Mutations in a nanobody designed against a histidine phosphatase family protein

Target, a histidine phosphatase family protein from Eubacteriales: MNAKIHIIRHGRTFANEKSLYCGSTDIPLSESGAKEILDFKSKGVYPKAELFITSGMKRTIETLKLIYGDVDFITIKGLREYDFGDFEMQGYNELKDRPDYQEWITDEEGNVRCPGGESKNEFYKRVDQSIQKILKEIFKRDTGSAMVICHGGVIAVIMDRLFPNKRNFYEWQPKYGLGYTLEYSNGEFKGYKNIEPTSIEPTSEETTSKHENI

Starting nanobody, numbered sequentially rather than by an antibody scheme: QVQLVESVGGLVQPGDSLRLSCAASGPINSRITLAWFRQVPGKEREFVSHIFSDGTTKYADSVEGRFTISRDSAKRTVYLQMNTLAPEDTAAYYCAAFLLPPFMDLDDRKVDSWGQGTLVTVSS

Here is the predicted structure of the unmutated complex.
């Protein structure tokens, strides 16, 4: 099976604009987030696709509709963002001195849960299973392309697992409304390309992300 | 809160090399990213380089190929090797620490702690 799997991050929400953890909290795009998606669309950023997939969260569905209109899509719930539990809708400065937050952010084995939420290992497992479900749906429908709209943490995990030792984990998170095209052939993910606005003079790293900001 | 202490900077000639170090103390964990910033008088503080906990490095375009960031084995000291220095490298150099919480956006991170800064002057 040969397929192109386009995977993008939903547009900005007001929580993202305030740098709040937002995983299980189901909020829509902000007005500026929606405008940003429409601007990318007008610049020809988004590829055509035969199959459309979301996580089922409002922000992913709204992003899909802004780009592709009222298309049929399937929901893969395993593509939902990390469930931050009691940390939801709070920022780093509000959380940094909490002992439970410190326990979670320093957890190297990945078994510490956000209270009322999940652990890194639980998240990793369901994202990995969701990659397999995407491939299964493509195969079942005999399609050559899918567009998947999901979340920054999900995309970072997918890219880090598919392309280990290519980048630091945090460098994989795409900007809002952007992402990657994954190339699948002969039972393997062969590579990726960025989904981003065309630049006049791109960097020399054309096979990997050329973005950078600090 | 992490505390950061930079080495003494210096006055050097164009083409010279200089090595800065920054010692981190306090609540250090494997999630801390250490970085160097600099500030030219009258301008905003700008990124120079950082090193992630996994050893991955990143550089500003203006210093790439000339500067090298590194970290000791205990990951409590970060170094900035500055080669082929030019007058435009004259600045106050600051060590910085970021806590990179899981799944926090890279663009949204803030510096948790700054060093006091150290002056590097490259004569014209």
């Amino acid at each position: 099976m040969n397929a192109k799997i386009h995977i993008i991050r939903h547009g900005r929400t007001f929580a993202n604009e305030k740098s709040l953890y937002c995983g299980s909290t189901d909020i829509p795009l902000s007005e500026s987030g929606a405008k940003e998606i429409l601007d990318f669309k007008s610049k020809g950023v988004y590829p055509k696709a035969e199959l459309f997939i979301t996580s089922g969260m409002k922000r992913t569905i709204e992003t899909l509709k802004l780009i592709y209109g009222d298309v049929d899509f399937i929901t893969i719930k395993g593509l939902r963002e990390y469930d931050f539990g009691d940390f939801e809708m709070q920022g780093y400065n509000e959380l940094k001195d909490r002992p439970d937050y410190q326990e979670w952010i320093t957890d190297e084995e990945g078994n510490v849960r956000c209270p009322g939420g999940e652990s890194k290992n639980e998240f990793y497992k369901r994202v990995d299973q969701s990659i397999q479900k995407i491939l299964k749906e493509i195969f079942k429908r005999d399609t050559g392309s899918a567009m998947v709209i999901c979340h920054g943490g999900v995309i970072a995990v997918i890219m880090d697992r598919l392309f280990p030792n290519k980048r630091n984990f945090y460098e994989w998170q795409p900007k809002y409304g952007l992402g990657y095209t994954l190339e699948y052939s002969n039972g393997e993910f062969k590579g990726y390309k960025n989904i981003e606005p065309t630049s006049i003079e791109p960097t020399s790293e054309e096979t990997t992300s050329k973005h950078e900001n600090i | 809160q992490v505390q950061l202490v930079e080495s003494v900077g210096g006055l050097v000639q164009p083409g010279d090399s200089l090595r800065l170090s920054c010692a981190a103390s306090g609540p250090i964990n494997s999630r801390i990213t250490l970085a160097w910033f600099r500030q030219v008088p009258g301008k905003e503080r700008e990124f120079v380089s950082h090193i992630f906990s996994d050893g991955t490095t990143k550089y500003a375009d203006s210093v790439e190929g000339r500067f090298t960031i590194s970290r000791d084995s205990a990951k409590r000291t970060v170094y900035l090797q500055m080669n082929t220095l030019a007058p435009e490298d004259t600045a106050a150099y600051y060590c910085a620490a970021f806590l990179l919480p899981p799944f926090m956006d890279l663009d949204d991170r803030k510096v948790d702690s700054w060093g006091q800064g150290t002056l590097v002057t490259v004569s014209s």

All structures and outcomes described here are computed predictions, not laboratory measurements.

R109A was predicted to bind better than the starting design and became the incumbent. Arg109, in CDR3, had packed against target Ile214, whereas alanine made no stable contact, and framework Phe47 also lost Ile214. These losses did not explain the gain, although a long, charged side chain may have been a poor partner for isoleucine.

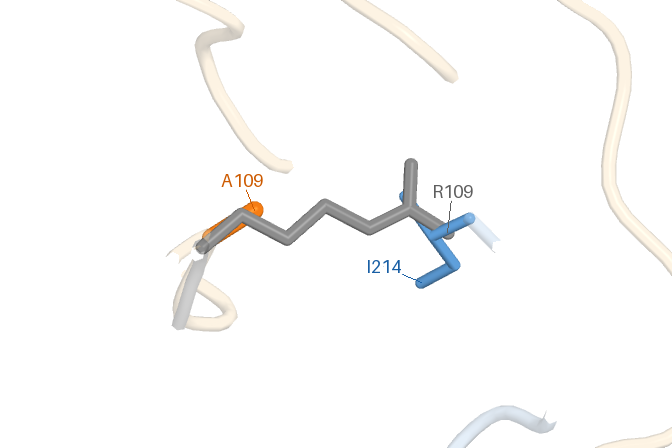
R109A beside target Ile214, with the old side chain in gray, the new one in orange and target residues in blue. In every panel, a dashed line is a polar contact in that particular model; the text goes by what most predictions agree on, which may be fewer bonds.

For the P102A variant, modelled binding was far weaker, and the mutation was dropped. Pro102, in CDR3, had rested against target Trp104, Ile105 and Lys120; with alanine, no reliable binding arrangement emerged. The proline ring probably both filled this site and restrained the loop.

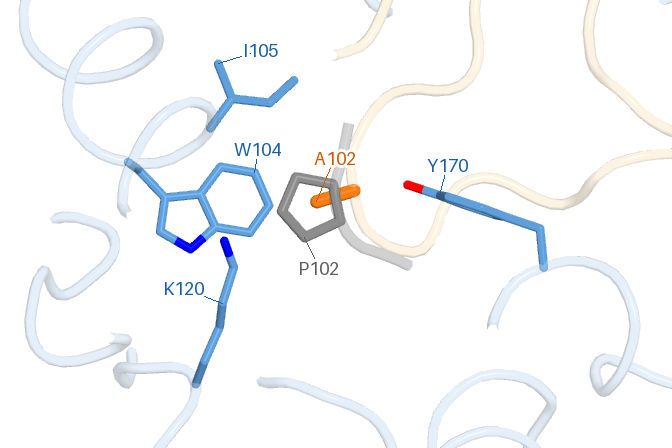
P102A with target Trp104, Ile105, Lys120 and Tyr170.

The next design, R31M + L99H + F103D + D112Y, appeared to impair predicted binding severely and was rejected. It could not be placed confidently on the target. In the incumbent, CDR1 Arg31 hydrogen-bonded to the backbone of target Ile105 and Asp107, while in CDR3, Leu99 packed against target Tyr92 and Ile105, and Asp112 hydrogen-bonded to Tyr92. Binder Phe103 sat among target Tyr82, Phe84, Lys120, Phe123 and Phe169. A carboxylate in that largely aromatic pocket was a plausible cause, but no mutation was isolated.

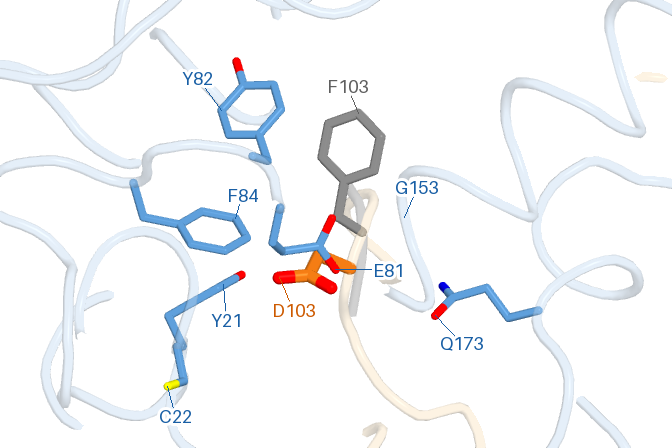
F103D, laid onto the earlier design's pose, with target Tyr21, Tyr82, Phe84 and neighbors.

R31Y + H50M + F52H + K110L seemed to diminish predicted affinity and was not kept. Binder Tyr31 packed against target Ile105 and Thr106 but lacked the arginine's hydrogen bonds. In CDR2, His52 retained the phenylalanine's contact with target Asn168 but not with Glu171, which gained a salt bridge to binder Lys58. Neither Met50 nor Leu110 engaged the target steadily. The lost hydrogen bonds and reduced packing may both have contributed.

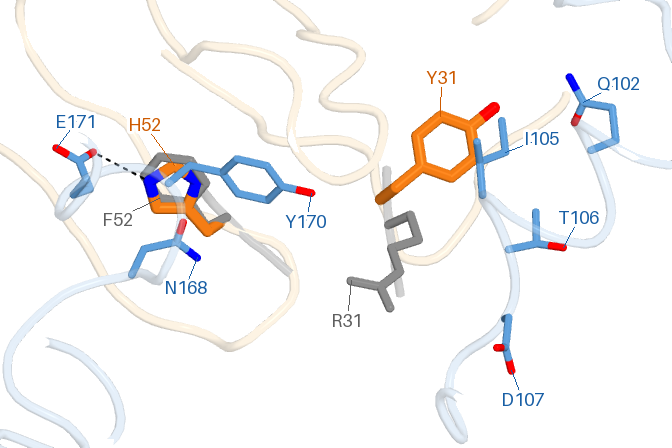
R31Y and F52H with target Ile105, Thr106, Asn168, Glu171 and neighbors.

The F52S + F103L variant's modelled grip was much looser than the incumbent's, and it was discarded. No dependable pose was obtained. The design removed two aromatic rings, one lying against target Asn168 and Glu171 and the other in the pocket. Leucine is hydrophobic but may have filled the pocket poorly, although the serine could also have been responsible.

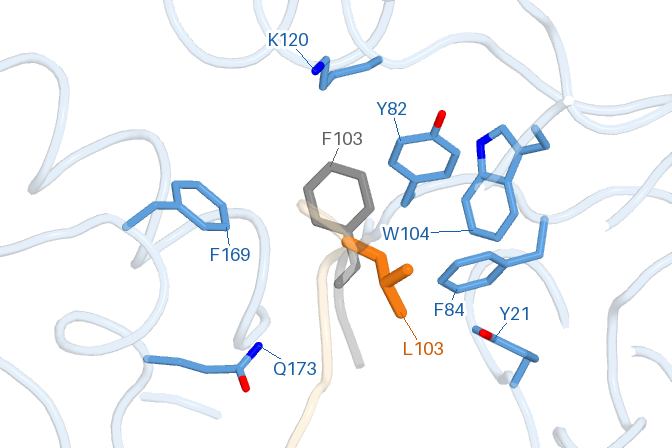
F103L with target Tyr82, Phe84, Lys120, Phe169 and neighbors.

Incorporating N29Y + P101L + D107E + K110E boosted predicted affinity greatly, giving a new incumbent. In CDR1, Tyr29 packed against target Thr106, which asparagine had only grazed. In CDR3, Leu101 kept the proline's packing with target Tyr92 and backbone hydrogen bond to Tyr170, but lost target Tyr101. Binder Glu110 lay against Tyr92, where lysine had merely brushed Asn93, and binder Glu107 gave up the aspartate's salt bridge to target Lys175. Binder Met104 gained target Ser19 and Leu20. The added packing may have outweighed the lost polar contacts, but no single mutation could be credited.

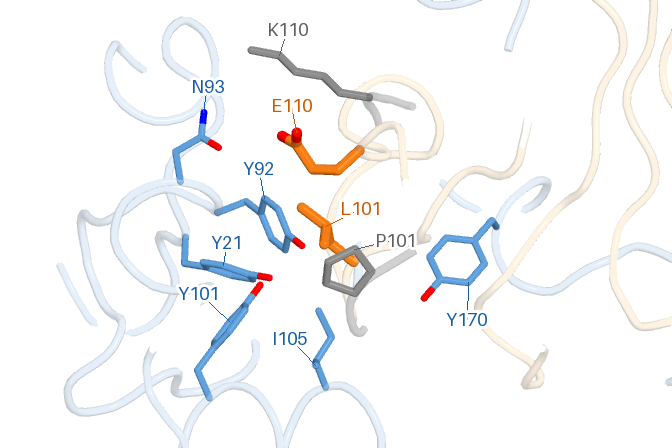
P101L and K110E with target Tyr92, Asn93, Tyr101, Tyr170 and neighbors.

T56N was about equivalent to the incumbent in predicted binding and was not adopted. Thr56, in CDR2, had packed against target Asn168, whereas asparagine only skimmed Lys166, Arg167, Asn168 and Glu171. This polar patch seemed to accept either small polar side chain.

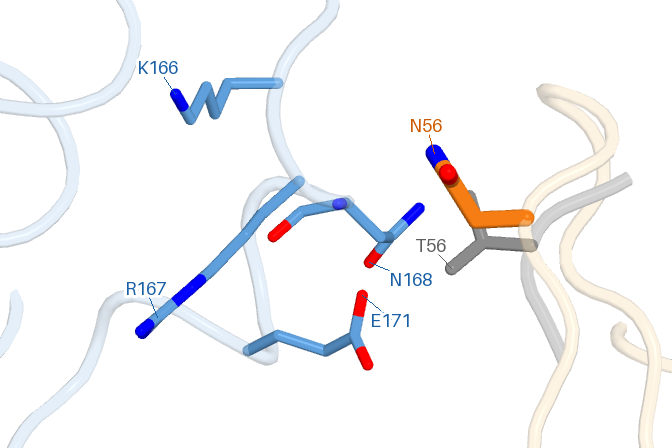
T56N with target Lys166, Arg167, Asn168 and Glu171.

With V111I, the interface was predicted to bind less well, and valine was retained. Neither side chain at this CDR3 position contacted the target steadily, so the effect was presumably indirect. Binder Leu101 and Phe103 gained packing, but binder Tyr29 lost target Thr106, Ser30 lost its backbone hydrogen bond to target Glu108, and Asp54 lost its packing on target Asn168.

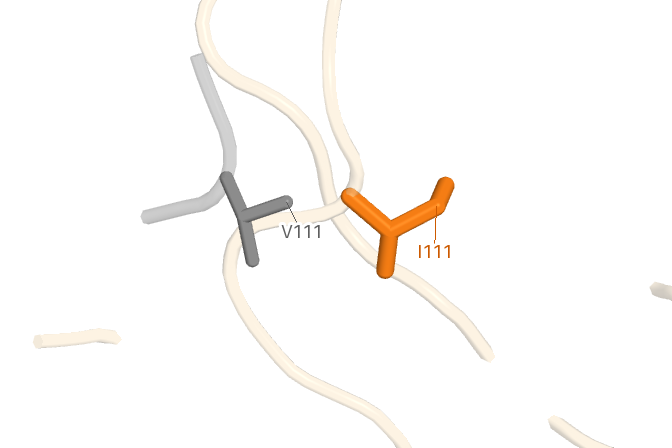
V111I, with no target residue close enough to be drawn.

When L101I was modelled, it appeared to impair binding markedly, so leucine stayed. Isoleucine kept target Tyr92 and added Tyr21, but lost the backbone hydrogen bond to Tyr170. Binder Ser30 and Asp108 also lost hydrogen bonds to target Glu108 and Ser19, respectively, and binder Glu110 left Tyr92. Branching next to the backbone may have distorted CDR3.

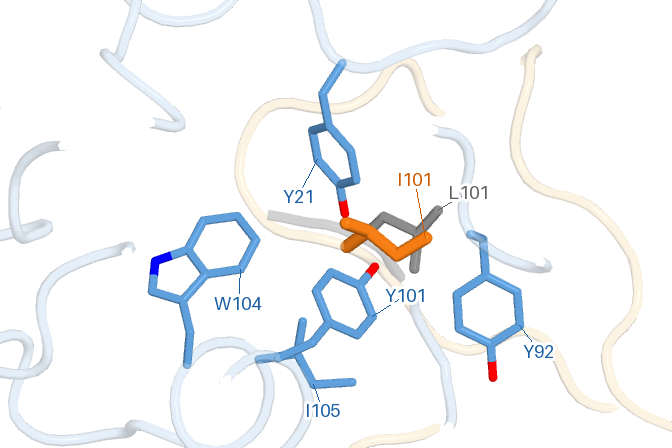
L101I with target Tyr21, Tyr92, Tyr101, Trp104 and Ile105.

D105H seemed to lower predicted affinity sharply and was rejected. Asp105, in CDR3, had formed a salt bridge with target Arg9 and a hydrogen bond with Tyr176. The histidine variant had no credible placement, probably because its bulkier ring offered the arginine no negative charge.

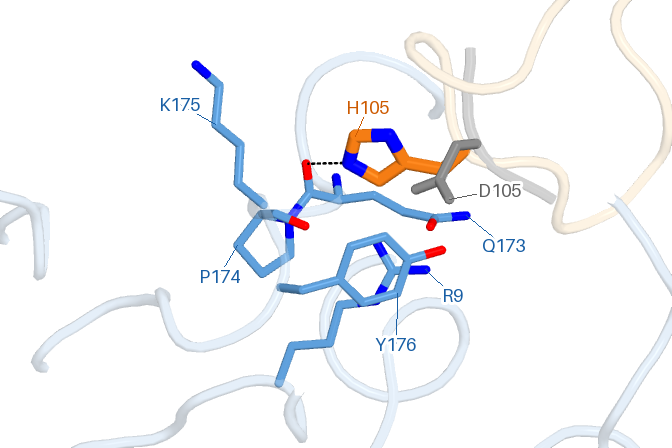
D105H with target Arg9, Tyr176 and neighbors.

The R31N + D112L variant's predicted grip was tighter, and it became the incumbent. Binder Asn31 kept the hydrogen bond to the target Ile105 backbone, added packing on Tyr170 and removed a positive charge near target Lys120, plausibly relieving repulsion. Binder Leu112 lightly touched target Tyr92, where aspartate no longer had a stable contact. Binder Tyr29 and Phe103 gained target Glu108 and Gly153, respectively. Leu101 lost its hydrogen bond to target Tyr170, suggesting that this bond was dispensable. Neither mutation was tested alone.

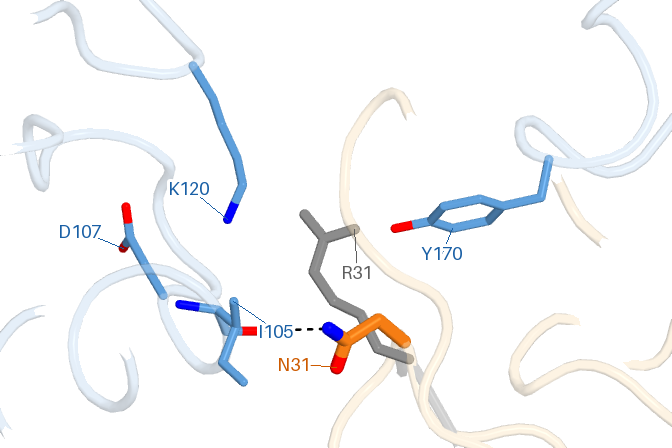
R31N with target Ile105, Asp107, Lys120 and Tyr170.

Incorporating T56N + V111I left predicted affinity essentially unaltered, and the incumbent stood. Binder Asn56 again made only glancing contacts around target Asn168. This time Ile111 packed against target His211, which also hydrogen-bonded to the binder's Ala109 backbone, perhaps offsetting the cost seen earlier with isoleucine.

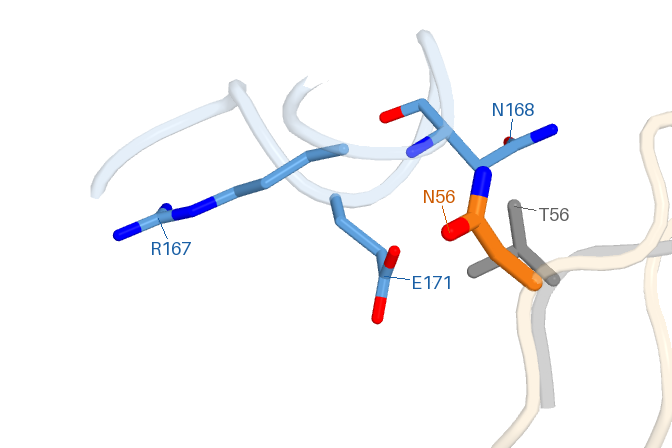
T56N with target Arg167, Asn168 and Glu171.

L106Y + A109N was far worse than the incumbent in predicted binding and was discarded. Leu106, in CDR3, had packed against target Ile214, whereas tyrosine merely brushed Tyr170; Asn109, like alanine, had no lasting contact. Binder His50 also lost Ile214, and Tyr29 packing and the Ser30 backbone hydrogen bond to target Glu108 disappeared. The larger ring may have fitted poorly, though the asparagine's share was unknown.

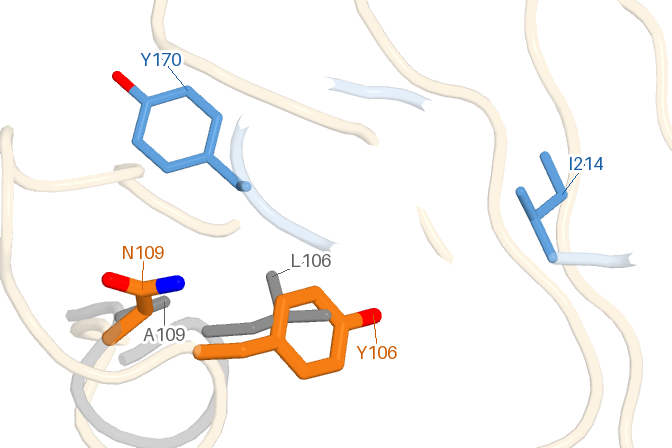
L106Y and A109N with target Tyr170 and Ile214.

For K58R + L101P + F103V + D105S, computed binding was much weaker, and the design was set aside. The pose shifted. Binder Val103 stayed in the pocket but lost target Lys120, Tyr124 and Phe169. Binder Ser105 contacted target Gln173 instead of Arg9 and Tyr176, with binder Asp108 taking over the salt bridge. Binder Pro101 left target Tyr92 for Tyr21, Trp104 and Ile105, and CDR2 Arg58 traded a hydrogen bond to the target Ile214 backbone for a salt bridge with Glu171. The new contacts apparently did not compensate for an underfilled pocket and the other losses.

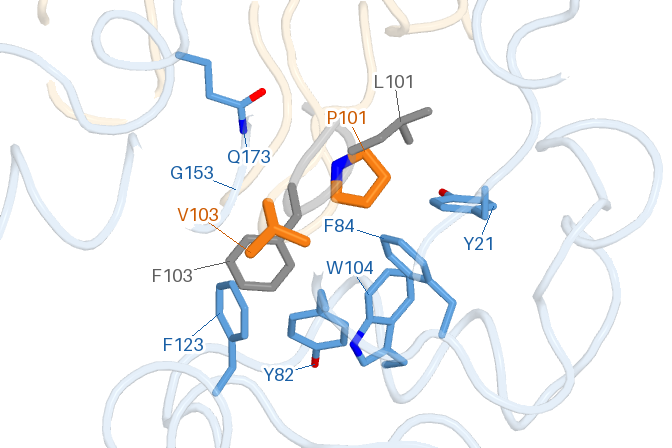
F103V and L101P with target Tyr21, Tyr82, Phe84, Trp104, Phe123 and neighbors.

Modelling T56N + F98L appeared to leave binding about the same, so neither mutation was kept. Binder Asn56 behaved as before. In CDR3, Leu98 scarcely reached target Ile214, against which phenylalanine had packed. A new salt bridge between binder Glu110 and target Lys210, and a backbone hydrogen bond from binder Ala109 to target His211, may have balanced this.

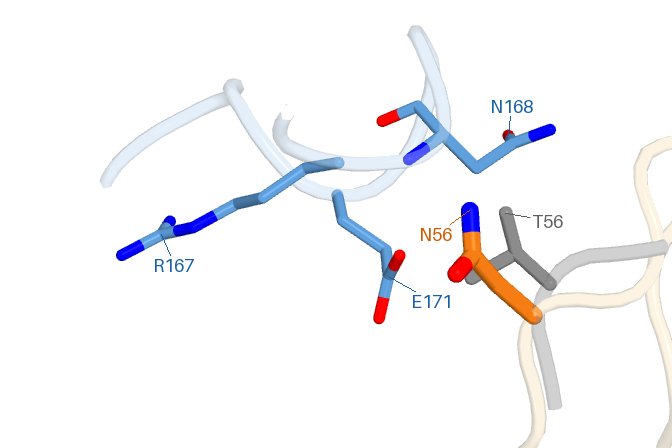
T56N with target Arg167, Asn168 and Glu171.

The best design overall carried N29Y + R31N + P101L + D107E + R109A + K110E + D112L. It had a confidently modelled interface and was predicted to bind far better than the starting nanobody.

Its sequence was: QVQLVESVGGLVQPGDSLRLSCAASGPIYSNITLAWFRQVPGKEREFVSHIFSDGTTKYADSVEGRFTISRDSAKRTVYLQMNTLAPEDTAAYYCAAFLLLPFMDLEDAEVLSWGQGTLVTVSS

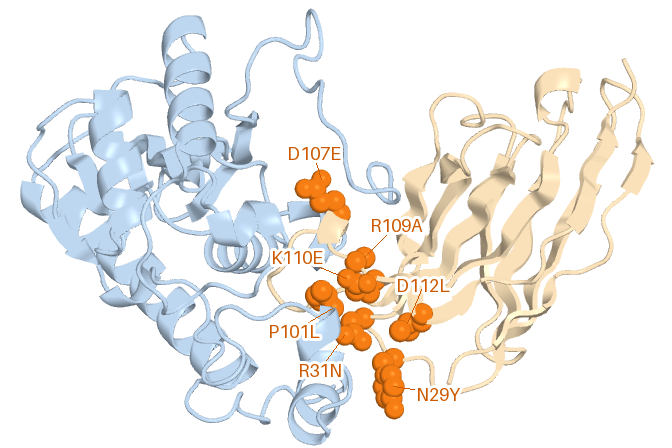
The final complex, with the target in pale blue, the binder in pale orange and side chains differing from the start as orange spheres.

Overall, the predictions favored an interface carried by CDR3, with proline at binder position 102 against target Trp104 and Ile105, phenylalanine at 103 in the aromatic pocket, and aspartate at 105 facing target Arg9. They preferred leucine to isoleucine at 101, beside target Tyr92, and a small side chain to arginine at 109. Evidence from combined mutations supported an aromatic residue at 29, a neutral hydrogen-bonding residue at 31 near target Lys120, phenylalanine at 52 and leucine at 106, while position 56 tolerated threonine or asparagine. The predictions argued against shrinking or charging residue 103, although it was never changed alone, and against replacing Pro102, removing the charge at 105 or disturbing the CDR1 contacts with target Glu108.